# A nanobody against an SH3 domain-containing protein

The target is an SH3 domain-containing protein from Xanthomonadales.

Target sequence: MLRAITGTVTRDVDAEDALPLTLQAGDQVRVGQAHPDWPDYFWCDDGGLCAGWVPRSVLQITGMLGIAKVEYCSNHLSARAGDPVRIMWKGDGFPSIWCENRDGDRGWIPYDALDIPPDQGVETQ

Starting nanobody, numbered sequentially rather than by an antibody scheme: QVQLQESGGGLVQAGGSLRLSCAASGSILDNNFMTWYRQAPGKQREWVATMNSGGLTAYASSVEGRFTLSRDNAKNTVYLQMNSLKPEDTAVYYCNLKGPPGMYWGQGTQVTVSS

Predicted starting complex, target first:
Amino acid sequence: MLRAITGTVTRDVDAEDALPLTLQAGDQVRVGQAHPDWPDYFWCDDGGLCAGWVPRSVLQITGMLGIAKVEYCSNHLSARAGDPVRIMWKGDGFPSIWCENRDGDRGWIPYDALDIPPDQGVETQ
Amino acid sequence: QVQLQESGGGLVQAGGSLRLSCAASGSILDNNFMTWYRQAPGKQREWVATMNSGGLTAYASSVEGRFTLSRDNAKNTVYLQMNSLKPEDTAVYYCNLKGPPGMYWGQGTQVTVSS
């Protein structure tokens, strides 16, 4: 069942990101090092200036080449305390939640900046 | 944990130069990149410059030709050399790293260019 779950932003988040990485299934990226604090994330770029951290689960990795298995965007979403956001995806153990604001913009918000109704069953998109 | 510390700001006369530094603790910057942004009073934060992991650079048109990025991976530090400064360059300058869990910002360093 696909339901929109609304969370509330609990602190201001400034997430200006001029050059996010946007991937479709089948897209190639250059795969860098694993994140030192979040080792399931790899730094990736498009060979140019668009870059971001990508979960291992998104990629089929061979050496320094990754192929996206699913769509993924590394964009982060700015928000103000009190803002309602739709919870589009969250994963167990993930540090951030994929959200959509009232204007239709999508991006990651840190889980500790969100107040989400408990145990509402959010489905991956 | 990654922490960011900007430094090198100050008061300078128009036409002068400053070198900003952004030191990161925790993570290595070899294959990662820090980006510089700035925010003038009453304006939105704007992108200034980015260097990718291979050394490819891009600059906002307002600073191109005057500002130069460089990095010292042994010190885990990125530098922004700012030449031919103008009063319009007055702003708090921020470096940032992309996380998870979000965008990470330093506290900023004030640059004030007097006419």

All structures and outcomes here were computed, with each verdict resting on a predicted interface rather than an experiment.

## The CDR loops around the target's W43

The first mutant was N31->Y/T50->Y/L56->G/K98->L. Binder N31 made a backbone hydrogen bond to target W43, T50 touched target L19, and L56 lay against target G48 and L49. K98, in CDR3, formed a salt bridge with target D17, rested on W43 and hydrogen-bonded to L19, A51 and W53. The mutant scored far below the starting design, which remained the incumbent. No reliable complex emerged. Leucine cannot replace lysine's charge, a plausible cost, though any of the changes could have contributed.

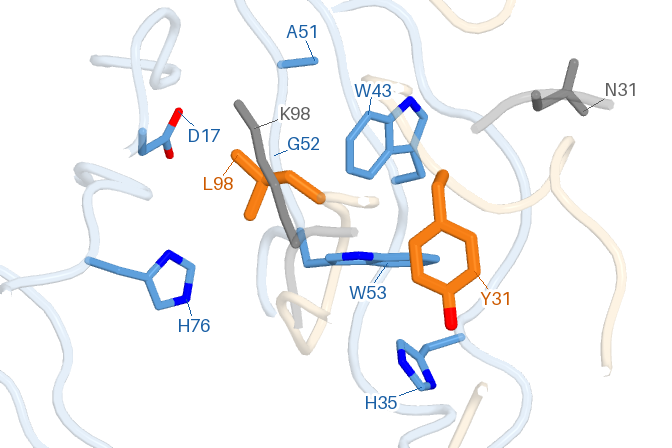
K98->L and N31->Y on the starting pose near target D17, W43 and W53, with old side chains gray, new ones orange and target residues blue. Dashes in these pictures mark polar contacts in a single prediction; the text follows the consensus of the predictions, so the two can differ.

Next came I28->V/N32->D/T50->V/P100->V. Binder I28 had no consistent partner, N32 touched target W43 and T50 touched L19, while P100 sat among the target's H35, W38, Y41 and W53. This combination was predicted to impair binding severely, and its placement was uncertain. SH3 domains commonly cradle proline between aromatic rings, making P100->V a reasonable suspect.

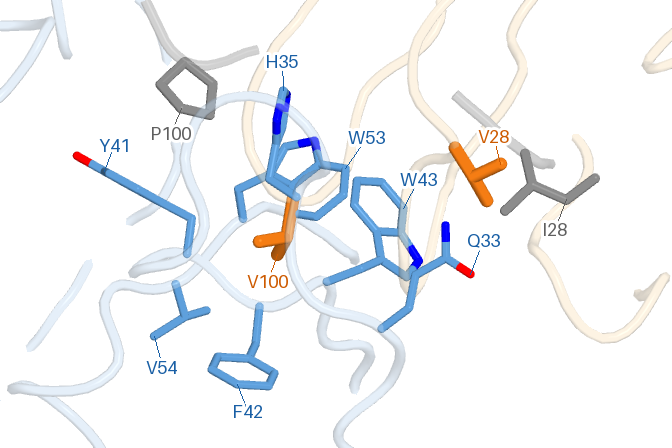
P100->V and I28->V on the starting pose, with target H35, Y41, W43 and W53.

N31->T/N32->D/L56->S/G99->N altered the binder's two asparagines at target W43, its leucine at target G48 and L49, and a glycine that grazed target W53 and H76. It underperformed badly in silico, with no dependable pose. Serine offers less greasy surface than leucine, and aspartate adds charge to an already acidic target, but these effects could not be separated.

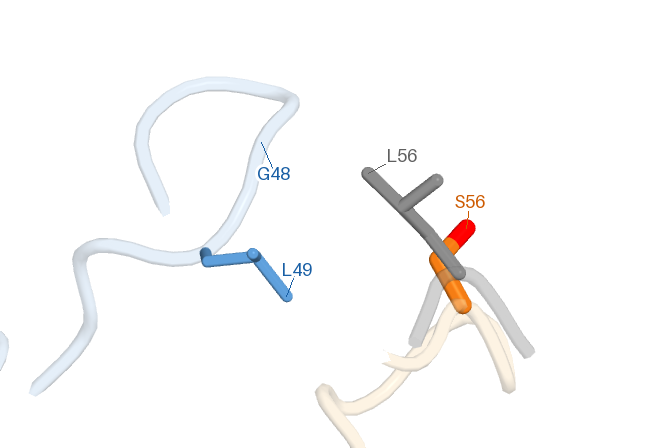
L56->S on the starting pose, beside target G48 and L49.

F33->P/S53->T/G102->R changed a residue in each CDR. F33 leaned on target W43, S53 brushed target R30 and D45, and G102 skimmed target H76, S96 and P110. The mutant was expected to be a stronger binder and became the incumbent.

P33 kept the contact with target W43, which T53 now grazed. R102 formed a salt bridge with target D112, despite the like charge of target R11 nearby. CDR1 also changed partners: N31 and N32 left W43, L29 met target Q33 and W43, and S27 hydrogen-bonded to target D37. Either the new charge pair or the resettled loop could have helped.

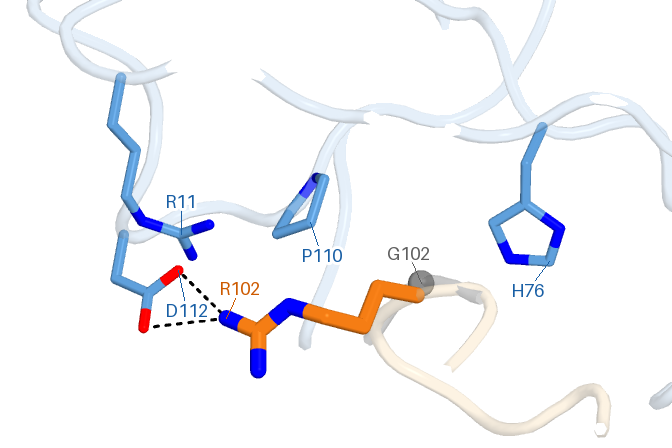
G102->R among target R11, H76, P110 and D112.

On that background came D30->E/T53->D/L56->F. Binder D30 made a backbone hydrogen bond to target Q33, T53 lightly met W43, and L56 touched L49. Predicted binding was greatly diminished, and the model could not settle on a complex. A charge beside the target's tryptophan or a bulky ring at position 56 may have fitted poorly.

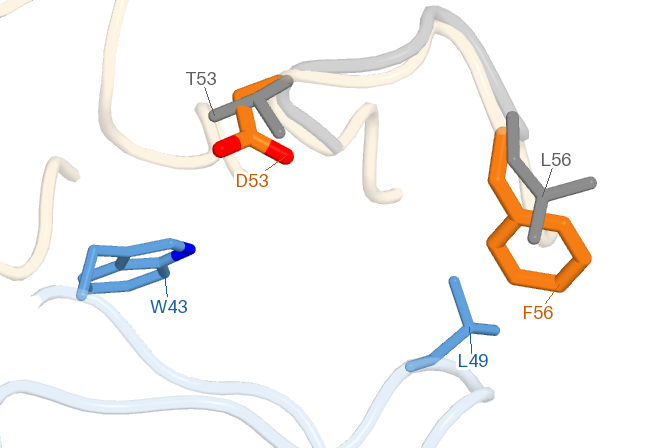
L56->F and T53->D on the incumbent's pose, near target W43 and L49.

## CDR2 position 58 and the center of CDR3

A58->I enlarged a binder side chain that touched target L49. It scored far below the incumbent and gave no trustworthy pose. Isoleucine ordinarily suits a leucine partner, so the contacts did not explain this, although the extra bulk may have been awkward in this particular background.

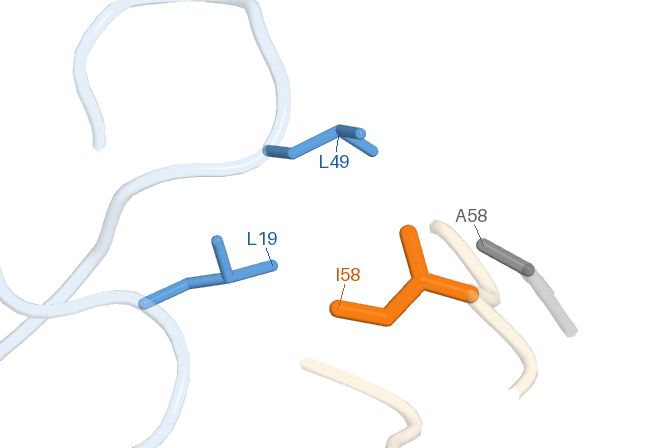
A58->I beside target L19 and L49.

K98->Y replaced only the binder lysine that paired with target D17, lay against W43 and hydrogen-bonded to L19, A51 and W53. The mutant was expected to be a much weaker binder, and its position on the target was unresolved. The site probably needs both a slender chain to pass the tryptophan and a positive tip to meet the aspartate. Tyrosine, like the earlier leucine, lacks that combination.

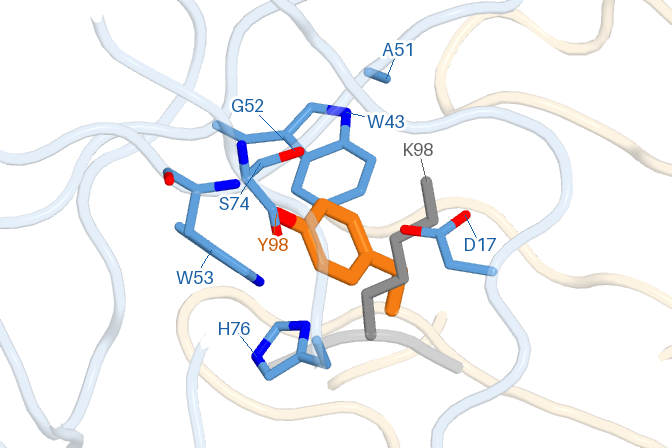
K98->Y on the incumbent's pose, with target D17, W43, A51 and W53.

G99->F put a ring where the binder's glycine had only grazed target W53 and H76. The change was predicted to impair binding heavily, leaving no credible complex. Wedged between the binder's K98 and P100, phenylalanine may simply have been too large.

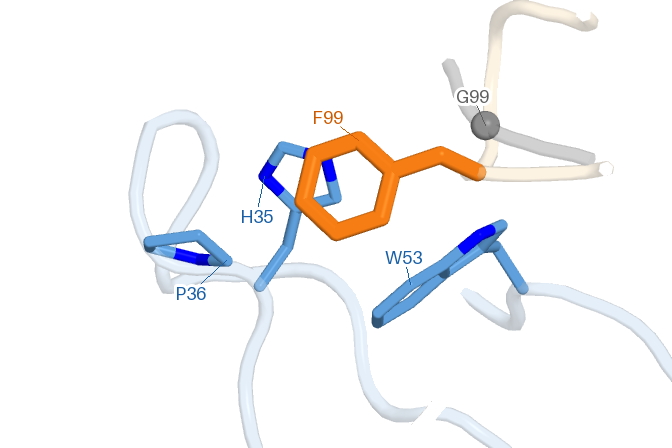
G99->F on the incumbent's pose, near target H35, P36 and W53.

L29->S/P33->F/G99->N/P100->F followed. Binder L29 touched target Q33, W43 and W53, P33 touched W43, G99 was at the edge of W53 and H76, and P100 occupied the aromatic pocket. This mutant fell far short of the incumbent in silico and could not be placed reliably. Phenylalanine may have overfilled the pocket, while serine gave up a hydrophobic contact.

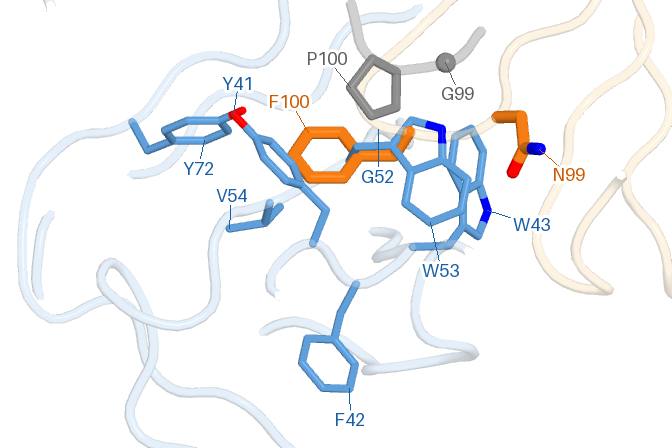
P100->F and G99->N on the incumbent's pose, with target Y41, W43 and W53.

## The edges of the interface

N31->T changed a CDR1 residue that no longer had a consistent target partner. It outperformed the incumbent in silico and was carried forward. T31 only brushed target Q33, too little to explain the gain. Its branched side chain might have steadied the loop in this background.

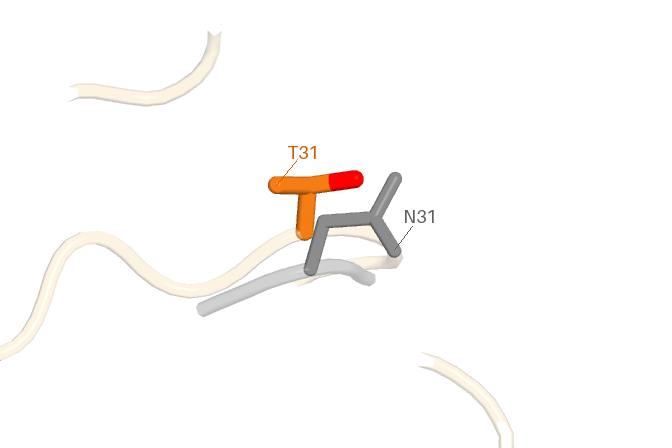
N31->T, with no target residue close enough to be drawn.

In N52->S/L56->P/P100->L, the binder's N52 had hydrogen-bonded to the backbone of target G48 and touched L49, L56 had covered both, and P100 had filled the aromatic pocket. The mutant scored far below the incumbent. L100 still reached target H35, W38, Y41 and W53, but S52 and P56 had no stable partners, and CDR1 lost contacts with target Q33, D37 and W43. Loosened CDR1 and CDR2 loops could account for the drop, although retaining the same neighbors did not show that leucine fitted as well as proline.

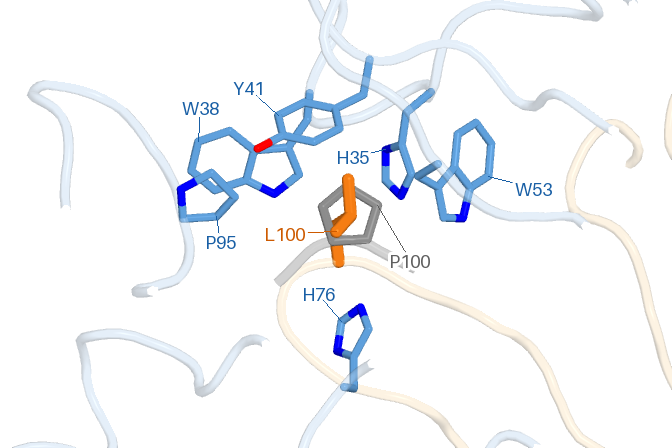
P100->L among target H35, W38, Y41 and W53.

Then came S27->T/N96->S/R102->K. Binder S27 hydrogen-bonded to target D37, N96 had no regular contact, and R102 touched target P110 and paired with D112 near R11. These changes were predicted to diminish binding and were dropped. T27 lost the hydrogen bond, S96 stayed unengaged, and K102 kept only the unfavorable proximity to target R11. Binder N32 gained target W53, but L29 and D30 lost contacts. The shorter lysine may have paid for its charge without reaching a partner, though CDR1 could also have been responsible.

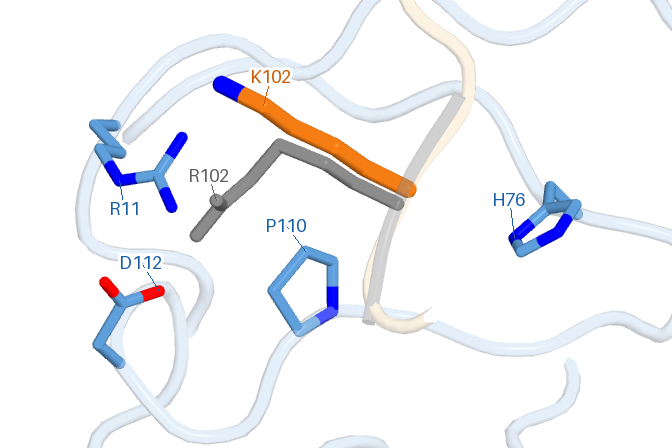
R102->K near target R11, P110 and D112.

## CDR2 and CDR3 along the aromatic patch

L56->R/A58->I/G99->N/P101->A altered both loops. Binder L56 touched target G48 and L49, A58 touched L49, G99 grazed W53 and H76, and P101 rested against W38, P95 and P110. The combination was predicted to boost binding and became the incumbent.

R56 formed a salt bridge with target D45, close to the positive R30, and I58 met L49. N99 settled against target W38, while A101 kept W38 and P95. In CDR1, T31 gained target P36, N32 hydrogen-bonded to H35 and P33 reached W53, as S27 and L29 lost contacts. A58->I had scored poorly alone, and G99->N in other combinations, so their effects seemed to depend on the surrounding residues.

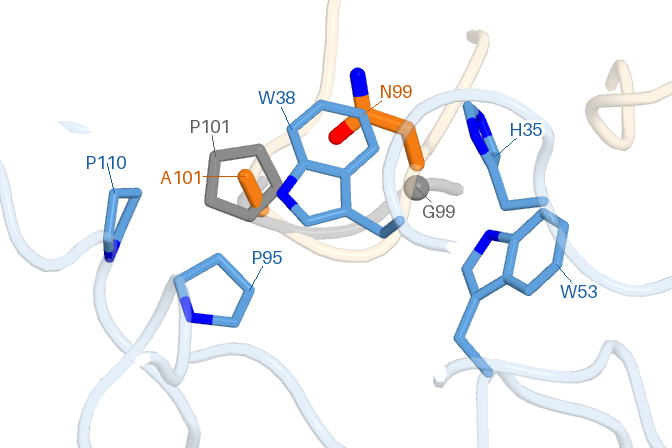
P101->A and G99->N, with target H35, W38, W53 and P95.

N99->G reverted the binder residue lying against target W38. The reversion was expected to be a far weaker binder. Glycine merely skimmed target W53 and H76, and the framework suffered too: binder Y37 lost target A18, and R45 lost its salt bridge with target E16. Asparagine probably helped seat the whole nanobody, supplying a contact that glycine lacked without the bulk of phenylalanine.

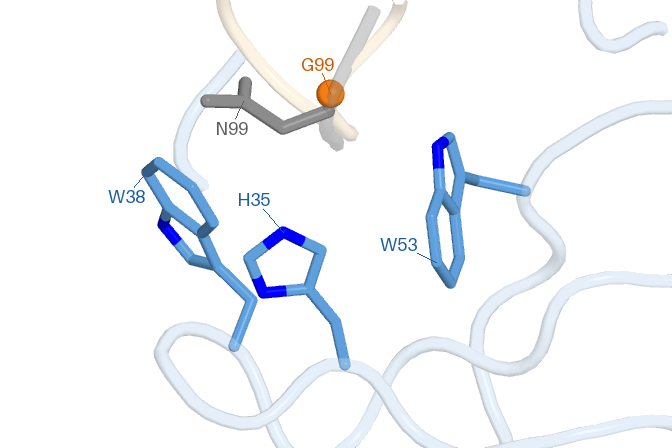
N99->G beside target H35, W38 and W53.

The next mutant was N52->I/T53->F/R56->T/P100->E. Binder N52 now hydrogen-bonded to and lay against target W43, T53 touched W43 and W53, R56 paired with D45, and P100 remained in its pocket. It underperformed by a wide margin in silico, with no convincing pose. Burying glutamate among aromatic rings was likely costly, but the CDR2 changes also removed polar interactions and added bulk.

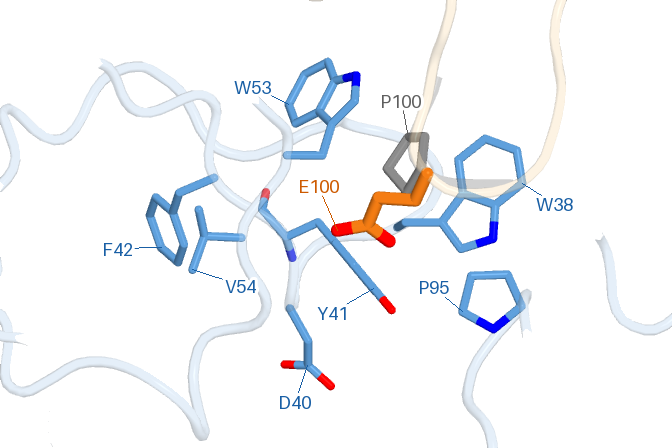
P100->E on the incumbent's pose, near target W38, D40, Y41 and W53.

A101->P restored the original proline where the binder's alanine touched target W38 and P95. This was predicted to impair binding sharply, and no reliable complex formed in the model. Proline had been acceptable in earlier incumbents, so its rigid backbone may have conflicted with the loop shape adopted alongside N99.

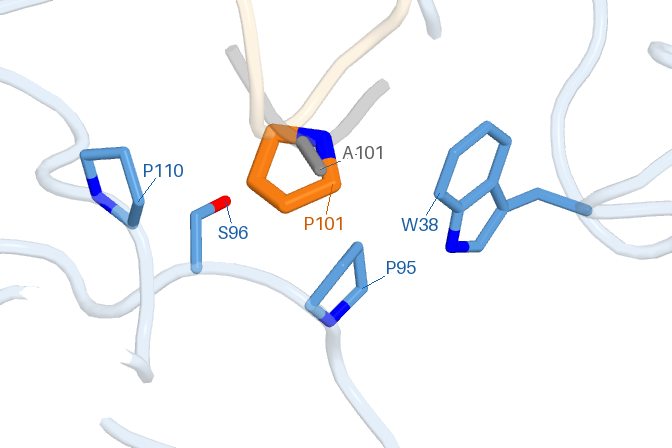
A101->P on the incumbent's pose, with target W38, P95, S96 and P110.

## The polar rim

R102->Y replaced the binder arginine that touched target P110 and paired with D112 near R11. It scored about level with the incumbent, which was retained. Tyrosine lay against target P110 and D112 and hydrogen-bonded to the latter. That bond, together with relief from R11's repulsion, may have offset the missing salt bridge.

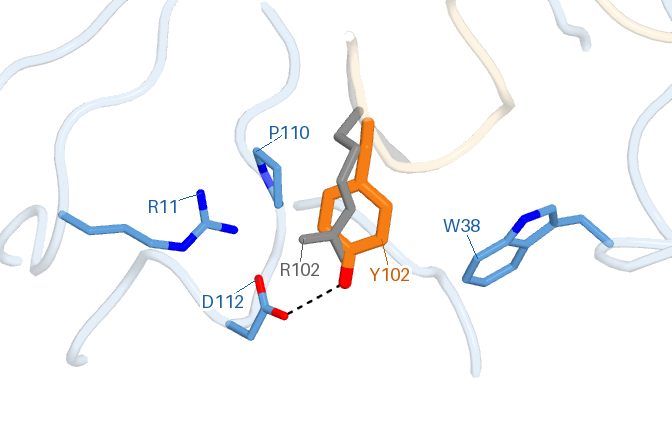
R102->Y among target R11, W38, P110 and D112.

R56->D reversed the charge of the binder residue paired with target D45 near R30. Predicted binding was essentially unchanged, and R56 stayed. Aspartate found no lasting partner, suggesting that the salt bridge had been worth little, perhaps because the neighboring target arginine offset it.

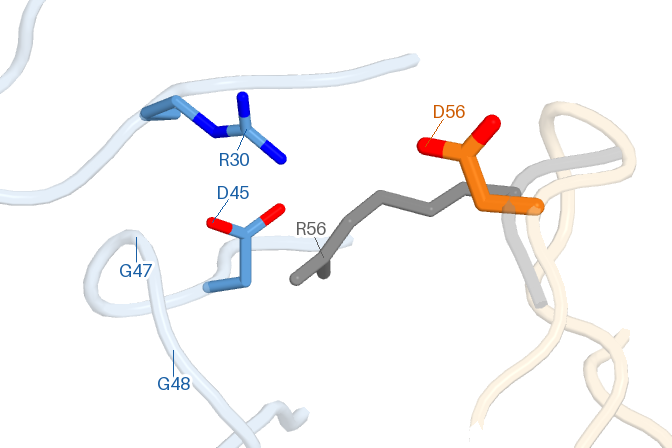
R56->D near target R30, D45 and G48.

T31->N reverted the CDR1 threonine, which now touched target P36. The mutant performed about as well as the incumbent in silico and was not adopted. Asparagine just brushed target Q33 and W53. Threonine's earlier advantage apparently no longer mattered once the interface had rearranged.

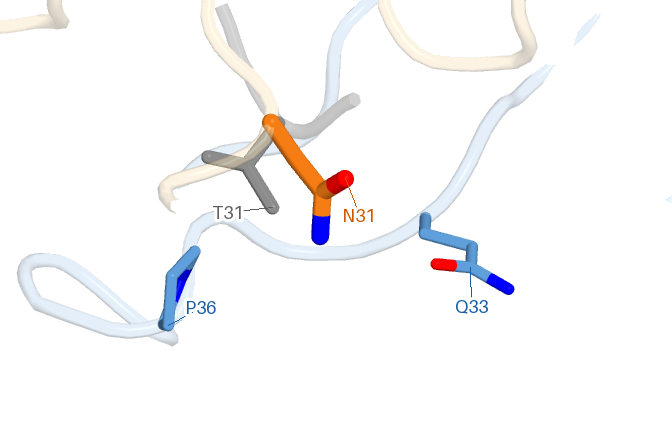
T31->N near target Q33 and P36.

## What the target wants from a binder

The best design carried N31->T/F33->P/S53->T/L56->R/A58->I/G99->N/P101->A/G102->R. It scored far above the starting nanobody, and its interface was predicted with confidence.

Final sequence: QVQLQESGGGLVQAGGSLRLSCAASGSILDTNPMTWYRQAPGKQREWVATMNTGGRTIYASSVEGRFTLSRDNAKNTVYLQMNSLKPEDTAVYYCNLKNPARMYWGQGTQVTVSS

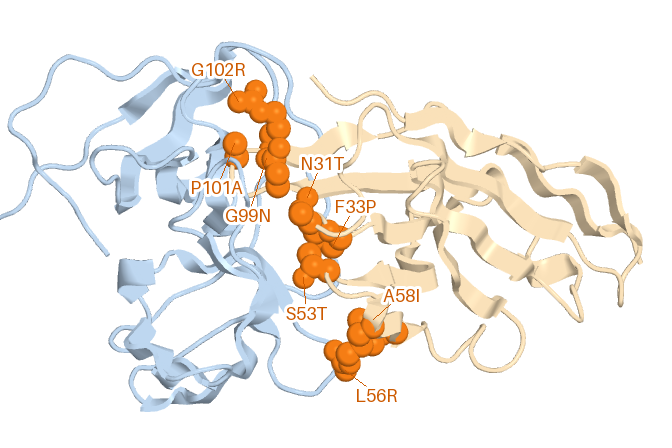
The final complex, with the target pale blue, the binder pale orange and the changed side chains as orange spheres.

The predictions favored an interface centered on the binder's CDR3. Position 98 called for lysine, reaching past target W43 to D17. Asparagine at 99 and alanine at 101 flanked P100 and met target W38, and reverting either was very costly in the model. Proline at 100 suited the pocket of target H35, W38, Y41 and W53. Every mutant replacing it scored far lower, though all carried other changes.

Around that core, binder P33, N52 and T53 covered target W43, and hydrophobic W47 and I58 met target L49. Binder Y37, R45, M103 and W105 held the target's acidic loop from D14 to A18. These persistent contacts looked worth keeping, although those four residues were never varied.

The rim was more forgiving. Position 102 accepted arginine or tyrosine, both able to reach target P110 and bond with D112. In the final background, position 56 accepted either charge, and 31 accepted threonine or asparagine. The predictions argued against losing the lysine at 98, placing a bulky ring at 99, or returning to glycine at 99 or proline at 101 in the final loop. They also cautioned against judging a change such as A58->I apart from its neighbors.